User: The target is L-malyl-CoA/beta-methylmalyl-CoA lyase (citE1) from Haloarcula marismortui.

Target sequence: MTRLCRTFQTAPAAIPNDNSAKFLVSGLTSKGFQAPDWLVPDIEDGTAPSMKDEAVDNIIEHIPDHADDFAGDILPRVEWAYDDANARERGIEQVTRLAEAVGEELDGFVFPKVGRLDDVRDAAGVIADAERDAGLPEGTLEMAIILETAPGRSDLREICQYATDSRLSGLVFGPVDYTAELGGRTLDGERPRWDGLLEALSNETSAADIVAIGGPFDQLFHERAGVTYYNAEGYADQVAYEATIGIDGSWSLHPKQTEQANRIHMPTVEEMERDLHKIESFNEAKREGTGAVVVDGQMVDEATYKNFANTVKTVRAIDETHPAQTEAYYDDDLLARARDVELIFG

Starting nanobody: QVQLQESGGGLVQPGGSLRLSCAASGFTFSSYAMSWVRQAPGEGREWVSSISSSGGSTYYADSVKGRFTIARDNVKNTLYLLMDSLKSDDTAVYYCARGFKWYYSGTLRYGMDVWGQGTQVTVSS

Computed backbone of the complex, before any changes:
Amino acid sequence: MTRLCRTFQTAPAAIPNDNSAKFLVSGLTSKGFQAPDWLVPDIEDGTAPSMKDEAVDNIIEHIPDHADDFAGDILPRVEWAYDDANARERGIEQVTRLAEAVGEELDGFVFPKVGRLDDVRDAAGVIADAERDAGLPEGTLEMAIILETAPGRSDLREICQYATDSRLSGLVFGPVDYTAELGGRTLDGERPRWDGLLEALSNETSAADIVAIGGPFDQLFHERAGVTYYNAEGYADQVAYEATIGIDGSWSLHPKQTEQANRIHMPTVEEMERDLHKIESFNEAKREGTGAVVVDGQMVDEATYKNFANTVKTVRAIDETHPAQTEAYYDDDLLARARDVELIFG
Amino acid sequence: QVQLQESGGGLVQPGGSLRLSCAASGFTFSSYAMSWVRQAPGEGREWVSSISSSGGSTYYADSVKGRFTIARDNVKNTLYLLMDSLKSDDTAVYYCARGFKWYYSGTLRYGMDVWGQGTQVTVSS
């Protein structure tokens, strides 16, 4: 089953403002291509230390008002750290409160700064305990983790293997904390790219059939002679690279980033035309009793057919959640073909 | 389709005056702060002036204070820059920009998310 997460948008759950829930509510009411697949109300690094309790209060207050109209998934980021007992204690309290109050409206939780596999199991246990205490069916709430510690990186394969039979559904890369833990440095304003880690993340999450999400792009803006303006090109370059190496989704810090990443992670019109044509040609050949098909110089068999089917499945998943986006992005005829075509092999 | 379109640029002699306009469409103009930003040949963009959403507060770069006036008409969805006592240093492409704000890493930040194509102002003797 294709898990839809083109975009992982964090939004502070509280800010120092008369309307402290402003960005949370903005995310919950997002429209069009600015609507993320995963909205992440952020209690952790996105919310000031003095406002953590207010952040939880804001989530409890506002989620019920908006959850029915929000098409994507809602996964708050709680406090956690493999090496900080106080952060873990606060995270346990936050999960417990949120599951009790709004667990039926939430889709899961995001745990930052996880350690080795045993720490990931501990985090999953916190969710399980909160489900039982709240009277929720086992497995109601998913878990995603942020891979941003040296121990977590060391256990990447083991963590992904654990995910195959657990609530763990996604791994997110956190480059800033990862760089800091390794003792890495930014020289001449250049930050590490971590391309090798991203490739390993794509490989290991694909082996476990779970979601890989790239790290944030915190150079949101160009600053020049007192003028600050949005850095569209920088983000697009990062998201395109992530997509080309098989990362499923991108971290977004702002609705404009969400719009870019949603579009970049869409199958292009050219990809859809190409893959639909191969599927349709194969299906026709199968009905006529032909056992093998060459389409545009390529032999189509069950294995290659599944690659083409993945394009259609991705579009169908987006269409089911966000029909306004697919209807705006694809011609009516093309979208109808994607909706209707029979997927013989899946 | 959020759009900003500047007009009113042209060639003017030093000491002259010029009025720039920026027509806004596709968004609620009266809800946004607006700015003028300029770019001289071979230079980076330079902030010139900003005006609050209501028009009640105006701000100017030191280089233009007393010579330029920013104004807005929220009924006509139009931003203006009235330029007096023009100097050769004012030669630039002038851009209209929509302000926006967001919260990141514990800080409220300001920036500009929509830009026009610009209008050329040339001050030449």
């Amino acid at each position: 089953m294709t898990r839809l997460c083109r975009t992982f948008q964090t939004a502070p759950a509280a800010i120092p403002n008369d309307n402290s829930a402003k960005f949370l509510v903005s995310g919950l009411t997002s429209k069009g291509f600015q609507a993320p697949d995963w909205l992440v109300p952020d209690i952790e690094d996105g919310t000031a230390p003095s406002m953590k309790d207010e952040a939880v209060d804001n989530i409890i207050e506002h989620i019920p008002d908006h959850a029915d109209d929000f098409a994507g998934d809602i996964l708050p980021r709680v406090e956690w750290a493999y090496d900080d007992a106080n952060a873990r204690e606060r995270g346990i309290e936050q999960v417990t409160r949120l599951a009790e109050a709004v667990g039926e409206e939430l889709d899961g939780f995001v745990f930052p700064k996880v350690g080795r596999l045993d720490d990931v199991r501990d985090a999953a246990g916190v969710i399980a305990d909160a489900e039982r205490d709240a009277g929720l069916p086992e497995g109601t709430l998913e878990m995603a983790i942020i891979l941003e510690t040296a121990p977590g990186r060391s256990d990447l394969r083991e963590i992904c293997q654990y995910a195959t039979d657990s609530r763990l559904s996604g791994l997110v890369f956190g480059p800033v904390d990862y760089t800091a833990e390794l003792g890495g440095r930014t020289l001449d304003g250049e930050r590490p790219r971590w391309d090798g880690l991203l490739e390993a993340l794509s490989n290991e999450t694909s082996a476990a059939d779970i979601v890989a999400i790239g790290g944030p792009f915190d150079q949101l803006f160009h600053e020049r002679a007192g003028v600050t303006y949005y850095n569209a090109e920088g983000y697009a370059d990062q998201v395109a690279y992530e997509a080309t190496i098989g990362i499923d989704g991108s971290w977004s810090l702002h609705p404009k980033q969400t719009e870019q990443a949603n579009r970049i992670h869409m199958p292009t019109v050219e990809e859809m035309e190409r893959d639909l044509h191969k599927i349709e040609s194969f299906n026709e050949a199968k009905r006529e009793g032909t056992g093998a098909v060459v389409v545009d110089g390529q032999m189509v068999d069950e294995a290659t057919y599944k690659n083409f089917a993945n394009t259609v499945k991705t579009v169908r998943a987006i269409d089911e959640t966000h029909p306004a986006q697919t209807e705006a992005y694809y011609d009516d005829d093309l979208l109808a073909r994607a909706r209707d075509v029979e997927l013989i092999f899946g | 389709q959020v759009q900003l379109q500047e007009s009113g640029g042209g060639l003017v002699q030093p000491g002259g005056s010029l009025r720039l306009s920026c027509a806004a469409s596709g968004f609620t103009f009266s809800s946004y702060a607006m700015s003028w930003v300029r770019q001289a040949p071979g230079e980076g963009r330079e902030w010139v002036s900003s005006i609050s959403s209501s028009g009640g507060s105006t701000y100017y770069a030191d280089s233009v204070k007393g010579r330029f006036t920013i104004a807005r008409d929220n009924v006509k969805n139009t931003l203006y820059l009235l330029m007096d006592s023009l100097k050769s240093d004012d030669t630039a492409v002038y851009y209209c920009a929509r302000g926006f704000k967001w919260y990141y890493s514990g800080t409220l930040r300001y920036g500009m998310d929509v830009w026009g194509q610009g209008t050329q102002v040339t001050v030449s003797s």

Reply: All structures and binding effects here are computed predictions, not measurements.

User: Is the binder change F100T+K101Y+W102S+Y103M, in CDR3, expected to enhance or reduce affinity?

Reply: Neither; it is predicted to fare as poorly as the start. Neither design settles into a reliable pose, so contacts cannot be compared. The start remains the incumbent, the design to beat.

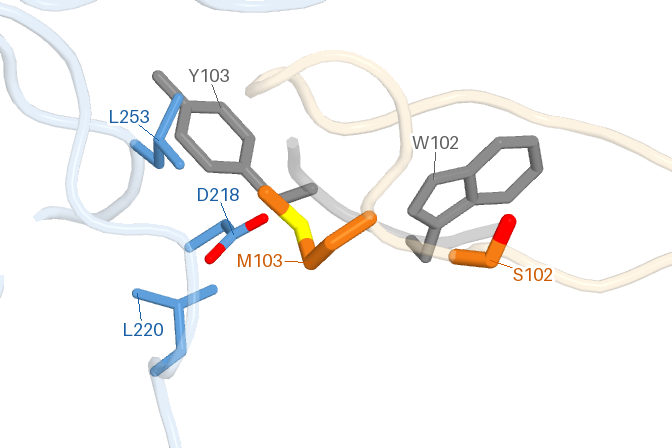
Y103M and W102S near target D218, L220 and L253 (blue), with old side chains (gray) overlaid on the new ones (orange) in the new pose. In every panel, a dashed line is a polar contact in that particular model; the description keeps to bonds found in a majority of the models.

User: Which way, if any, would F100L+K101W+Y103F+Y104E+M112V move binding?

Reply: Predicted binding stays put. This CDR3 also yields no dependable pose, so the start stays.

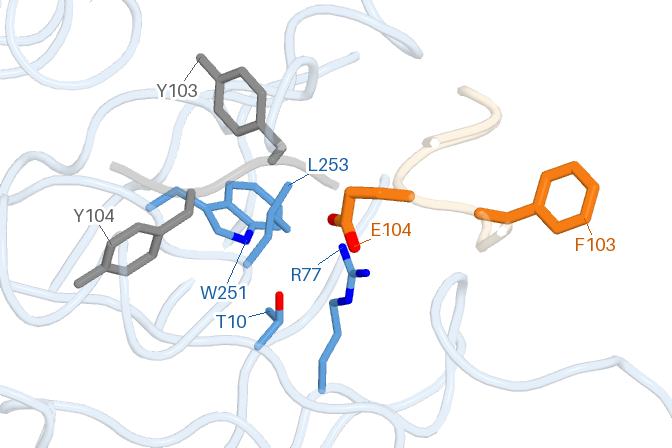
Y104E and Y103F near target R77, W251 and L253, with the old binder overlaid on the new pose.

User: Will the target be bound less tightly after A33E+K101T+W102I+S105K+R109Y?

Reply: No, far more tightly, by prediction. A pose emerges: binder I102 and Y109 rest against target L220 and F221, I102 also meets target H254, and binder K105 forms a salt bridge with target D45. Binder T101 only grazes the surface, and E33 makes no lasting contact. Covering that hydrophobic patch plausibly helps, though no mutation is isolated. This becomes the incumbent.

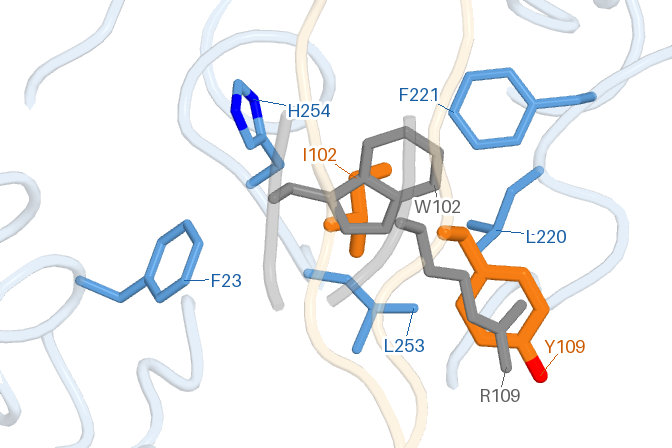
W102I and R109Y with target L220, F221 and H254.

User: Should S31Q+S53E enhance or reduce affinity?

Reply: It is expected to reduce it slightly. Both positions were idle. Now Q31 in CDR1 hydrogen-bonds to target T29, and E53 in CDR2 pairs with target K22. However, binder I102 loses target F221 and binder Y103 loses target P16, which may outweigh the polar gains. The incumbent stays.

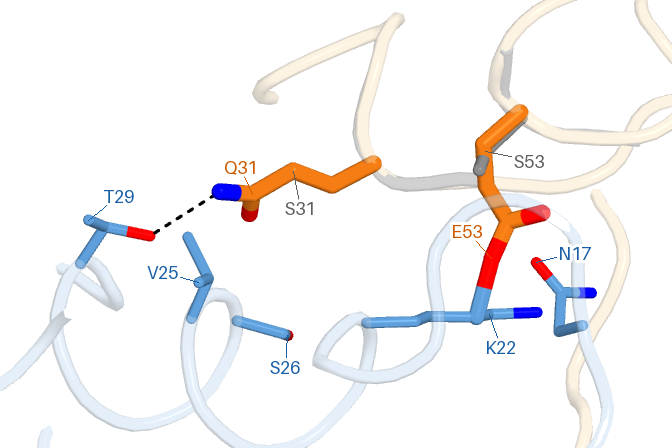
S31Q and S53E near target K22, S26 and T29, with the old binder overlaid on the new pose.

User: In what direction would T58I+Y109R move binding?

Reply: Slightly upward in the prediction, so both carry forward. Binder position 58 stays out of contact, while R109 keeps target F221 but gives up L220. The contacts do not explain the gain.

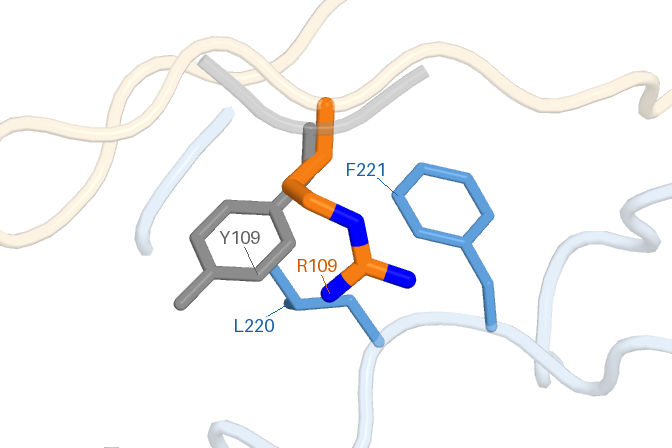
Y109R beside target L220 and F221.

User: Will binding be looser after R109W?

Reply: Yes, it is predicted to be looser. Tryptophan adds target L220 to F221, but binder I102 loses target F221 and binder L108 loses target F23. The bulky ring may displace its neighbors, despite some new contacts elsewhere. Arginine stays.

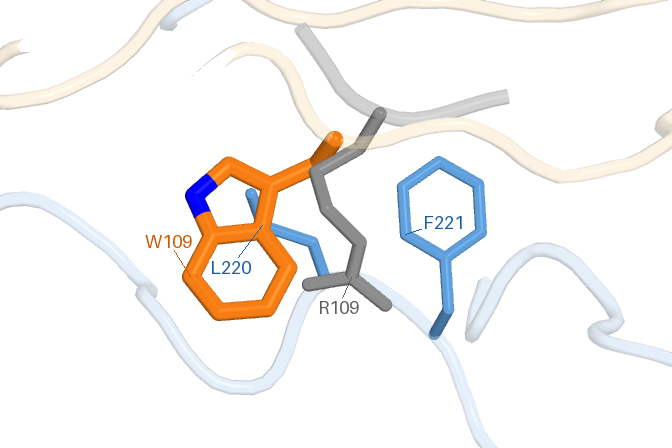
R109W beside target L220 and F221.

User: Is S31R expected to enhance or reduce affinity?

Reply: It is expected to do neither. Like serine, arginine finds no steady partner here, and the incumbent is unchanged.

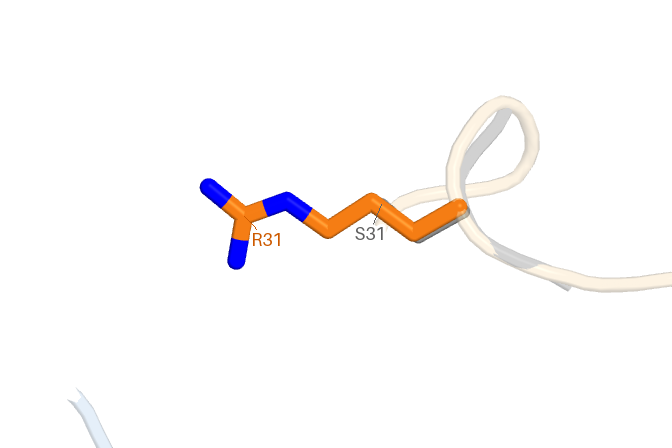
S31R, with no target residue close enough to draw.

User: Which way would I102V+L108Y move binding?

Reply: Upward, as modelled. Binder V102 keeps target L220 and H254 but releases F221. Binder position 108 leaves target F23 for I15 and P16, where tyrosine also hydrogen-bonds to the P16 backbone, something a leucine side chain cannot do. That may drive the gain, but the mutations arrive together. Both are kept.

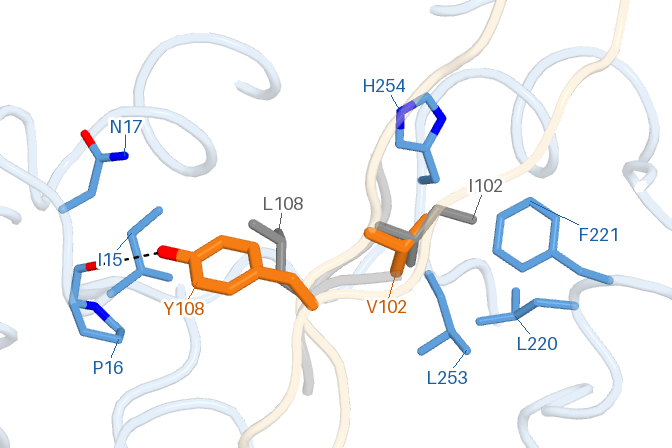
I102V and L108Y with target I15, P16, L220 and H254.

User: Will the target be held less tightly after R98W+F100L+Y104S+Y110K?

Reply: Yes, far less tightly, by prediction. Binder W98 replaces a like-charge encounter with target K256 by packing, L100 keeps the phenylalanine's partners, and position 110 remains marginal. But binder S104 loses target D218 and L253, while binder D113 and W115 also lose packing. Stripping out aromatic bulk may be costly, though the blame cannot be divided. None is kept.

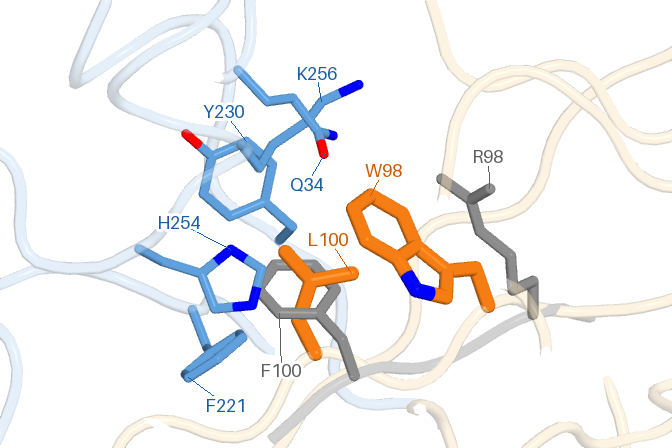
F100L and R98W with target F221, Y230, H254 and K256.

User: Should F100V+V102L+Y104M raise or lower affinity?

Reply: It is expected to lower it. Binder V100 no longer reaches target Y230 and K256, and binder M104 loses target L253, while L102 keeps the valine's partners. This again suggests that rings span these surfaces better. The incumbent holds.

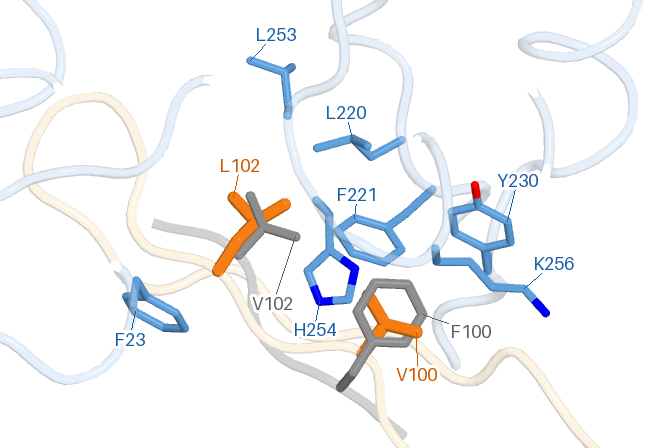
F100V and V102L with target L220, F221, Y230 and H254.

User: In what direction would S31Q+S50Y+S53E+I58T+K105R move binding?

Reply: Upward in the prediction, giving a new incumbent. Binder E53 gains a salt bridge to target K22, and binder R105 lies against target V176 as lysine did. The other three make no steady contact. The bridge may help, but S31Q+S53E alone was slightly unfavorable in an earlier step, so context seems to matter.

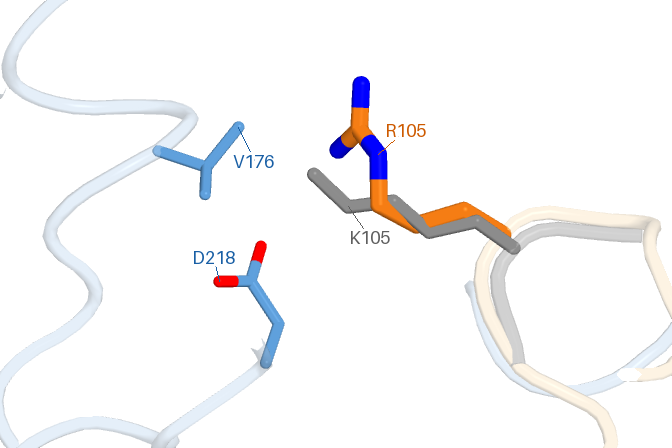
K105R near target V176 and D218.

User: Will binding be weaker after Y108I+Y110W?

Reply: Yes, it is predicted to be far weaker. Binder I108 loses both the packing against target I15 and P16 and the hydrogen bond, whereas binder W110 merely brushes the surface, as tyrosine did. Losing Y108 is the likelier cause, though it is not isolated. Both tyrosines stay.

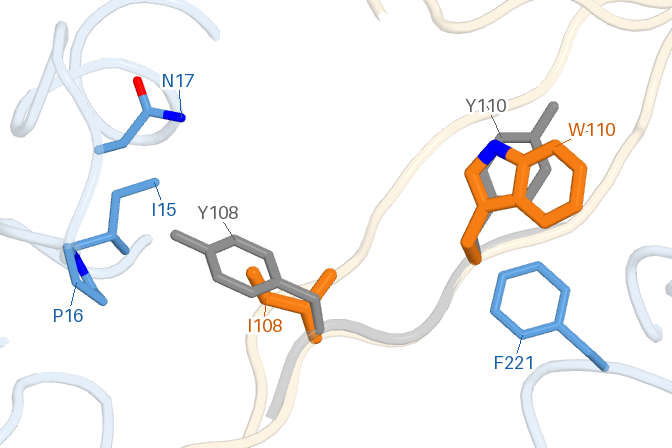
Y108I and Y110W with target I15, P16 and F221.

User: Is S52Y expected to enhance or reduce affinity?

Reply: It is expected to reduce it. Serine made no contact, tyrosine only grazes target N17, and binder E33 gains a salt bridge to target K22. These contacts leave the loss unexplained. Serine stays.

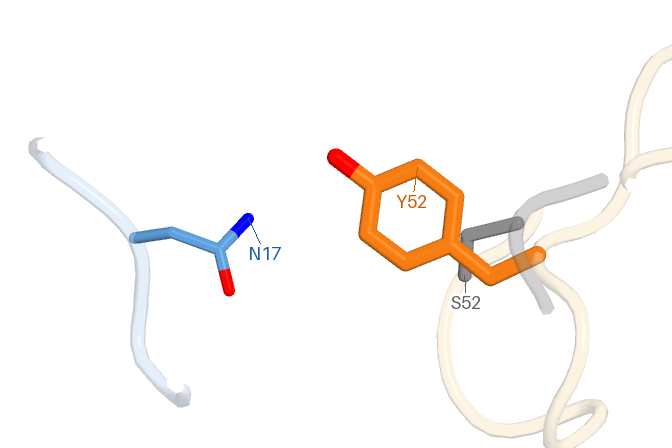
S52Y near target N17.

User: Which way, if any, would Y104D+R109F+M112H move binding?

Reply: Computed binding stays about level. Binder D104 trades packing for a like charge beside target D218, and binder Y108 loses packing too. Perhaps in compensation, binder R105 pairs with target D218, and binder F109 swaps a hydrogen bond for contact with target L220. Binder H112 retains the backbone bonds to target T228 and Y230, adding another bond to T228. The incumbent stays.

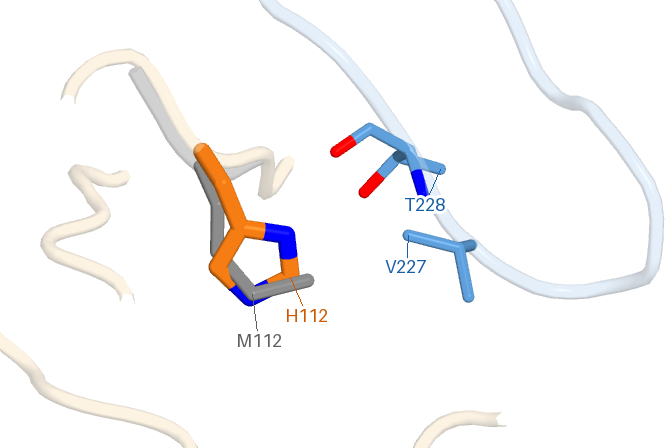
M112H beside target V227 and T228.

User: Will the target be bound less tightly after Y110F?

Reply: No, about equally tightly, by prediction. Either ring only skims target F221 and T228, so the hydroxyl appears dispensable. The incumbent keeps tyrosine.

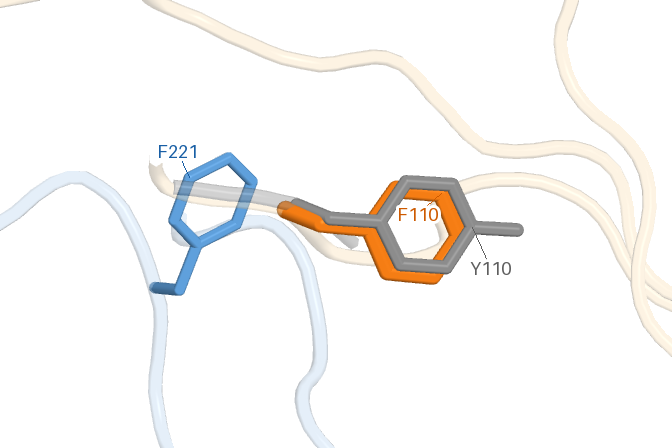
Y110F near target F221.

User: Should Q31R+Y32W+R98K enhance or reduce affinity?

Reply: It is expected to enhance it, and all three carry forward. Previously idle, binder position 31 now hydrogen-bonds to target S26, T29 and S30. Binder W32 exchanges a hydrogen bond to target Q34 for packing against H254 and K256, while binder K98 still faces that positive lysine. Arginine at 31 did nothing alone earlier, so its surroundings may now position it.

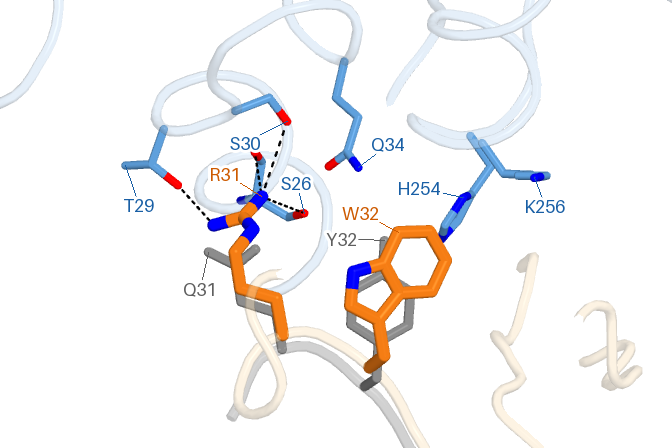
Q31R and Y32W with target S26, T29, S30, H254 and K256.

User: In what direction would K98R+T107H+R109K move binding?

Reply: Slightly upward, as modelled, making this the incumbent. Binder R98 remains near target K256, and binder position 107 stays out of contact. Binder K109 keeps target F221 but loses L220 and a hydrogen bond to the D218 backbone. The contacts offer no clear reason for the gain.

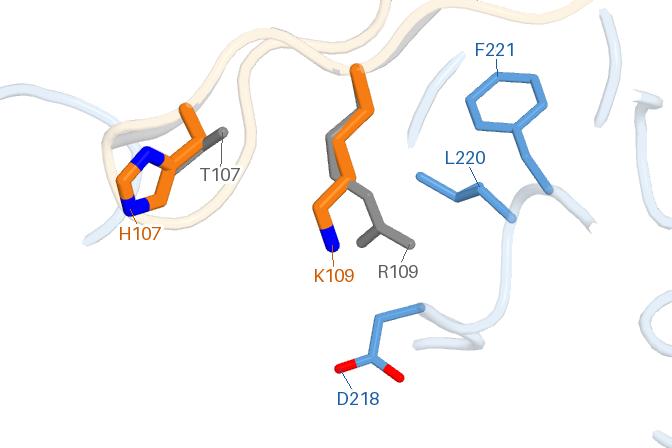
R109K and T107H with target D218, L220 and F221.

User: Which design is best overall, and what does this target want?

Reply: The best is this incumbent, with a confident modelled interface and far better predicted binding than the start: QVQLQESGGGLVQPGGSLRLSCAASGFTFSRWEMSWVRQAPGEGREWVSYISESGGSTYYADSVKGRFTIARDNVKNTLYLLMDSLKSDDTAVYYCARGFTVYYRGHYKYGMDVWGQGTQVTVSS

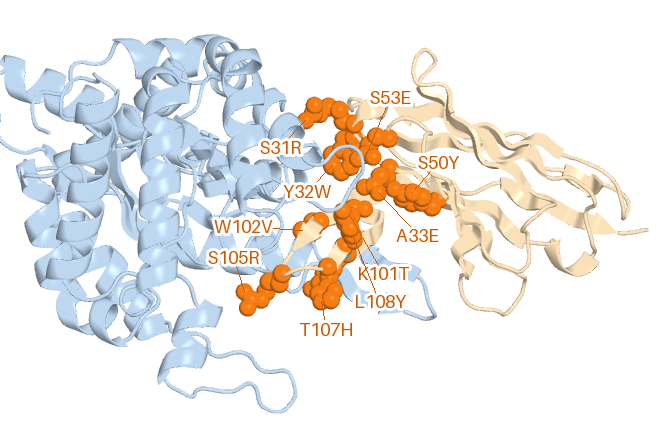
The final complex, with the target pale blue, the binder pale orange and side chains that differ from the start as orange spheres.

The predictions favor a hydrophobic, largely aromatic CDR3. Binder F100 spans target F221, Y230, H254 and K256, beside a compact aliphatic residue at 102. Binder Y103 and Y108 cover target I15 and P16, with Y108 adding a hydrogen bond, and binder Y104 covers target D218 and L253. Binder M112 pairs backbones with the target strand at T228 and Y230, and framework W115 lies against target V227 and Y229.

Around that core, the favored design has binder R31 donating hydrogen bonds, binder W32 against target H254 and K256, and the acidic binder E53 and D113 facing target K22 and K256, respectively. Lysine or arginine suits binder position 109, and 110 tolerates phenylalanine.

In the binder, the predictions advise against tryptophan at 109, tyrosine at 52, and combinations that remove the ring at 108 or both rings at 100 and 104.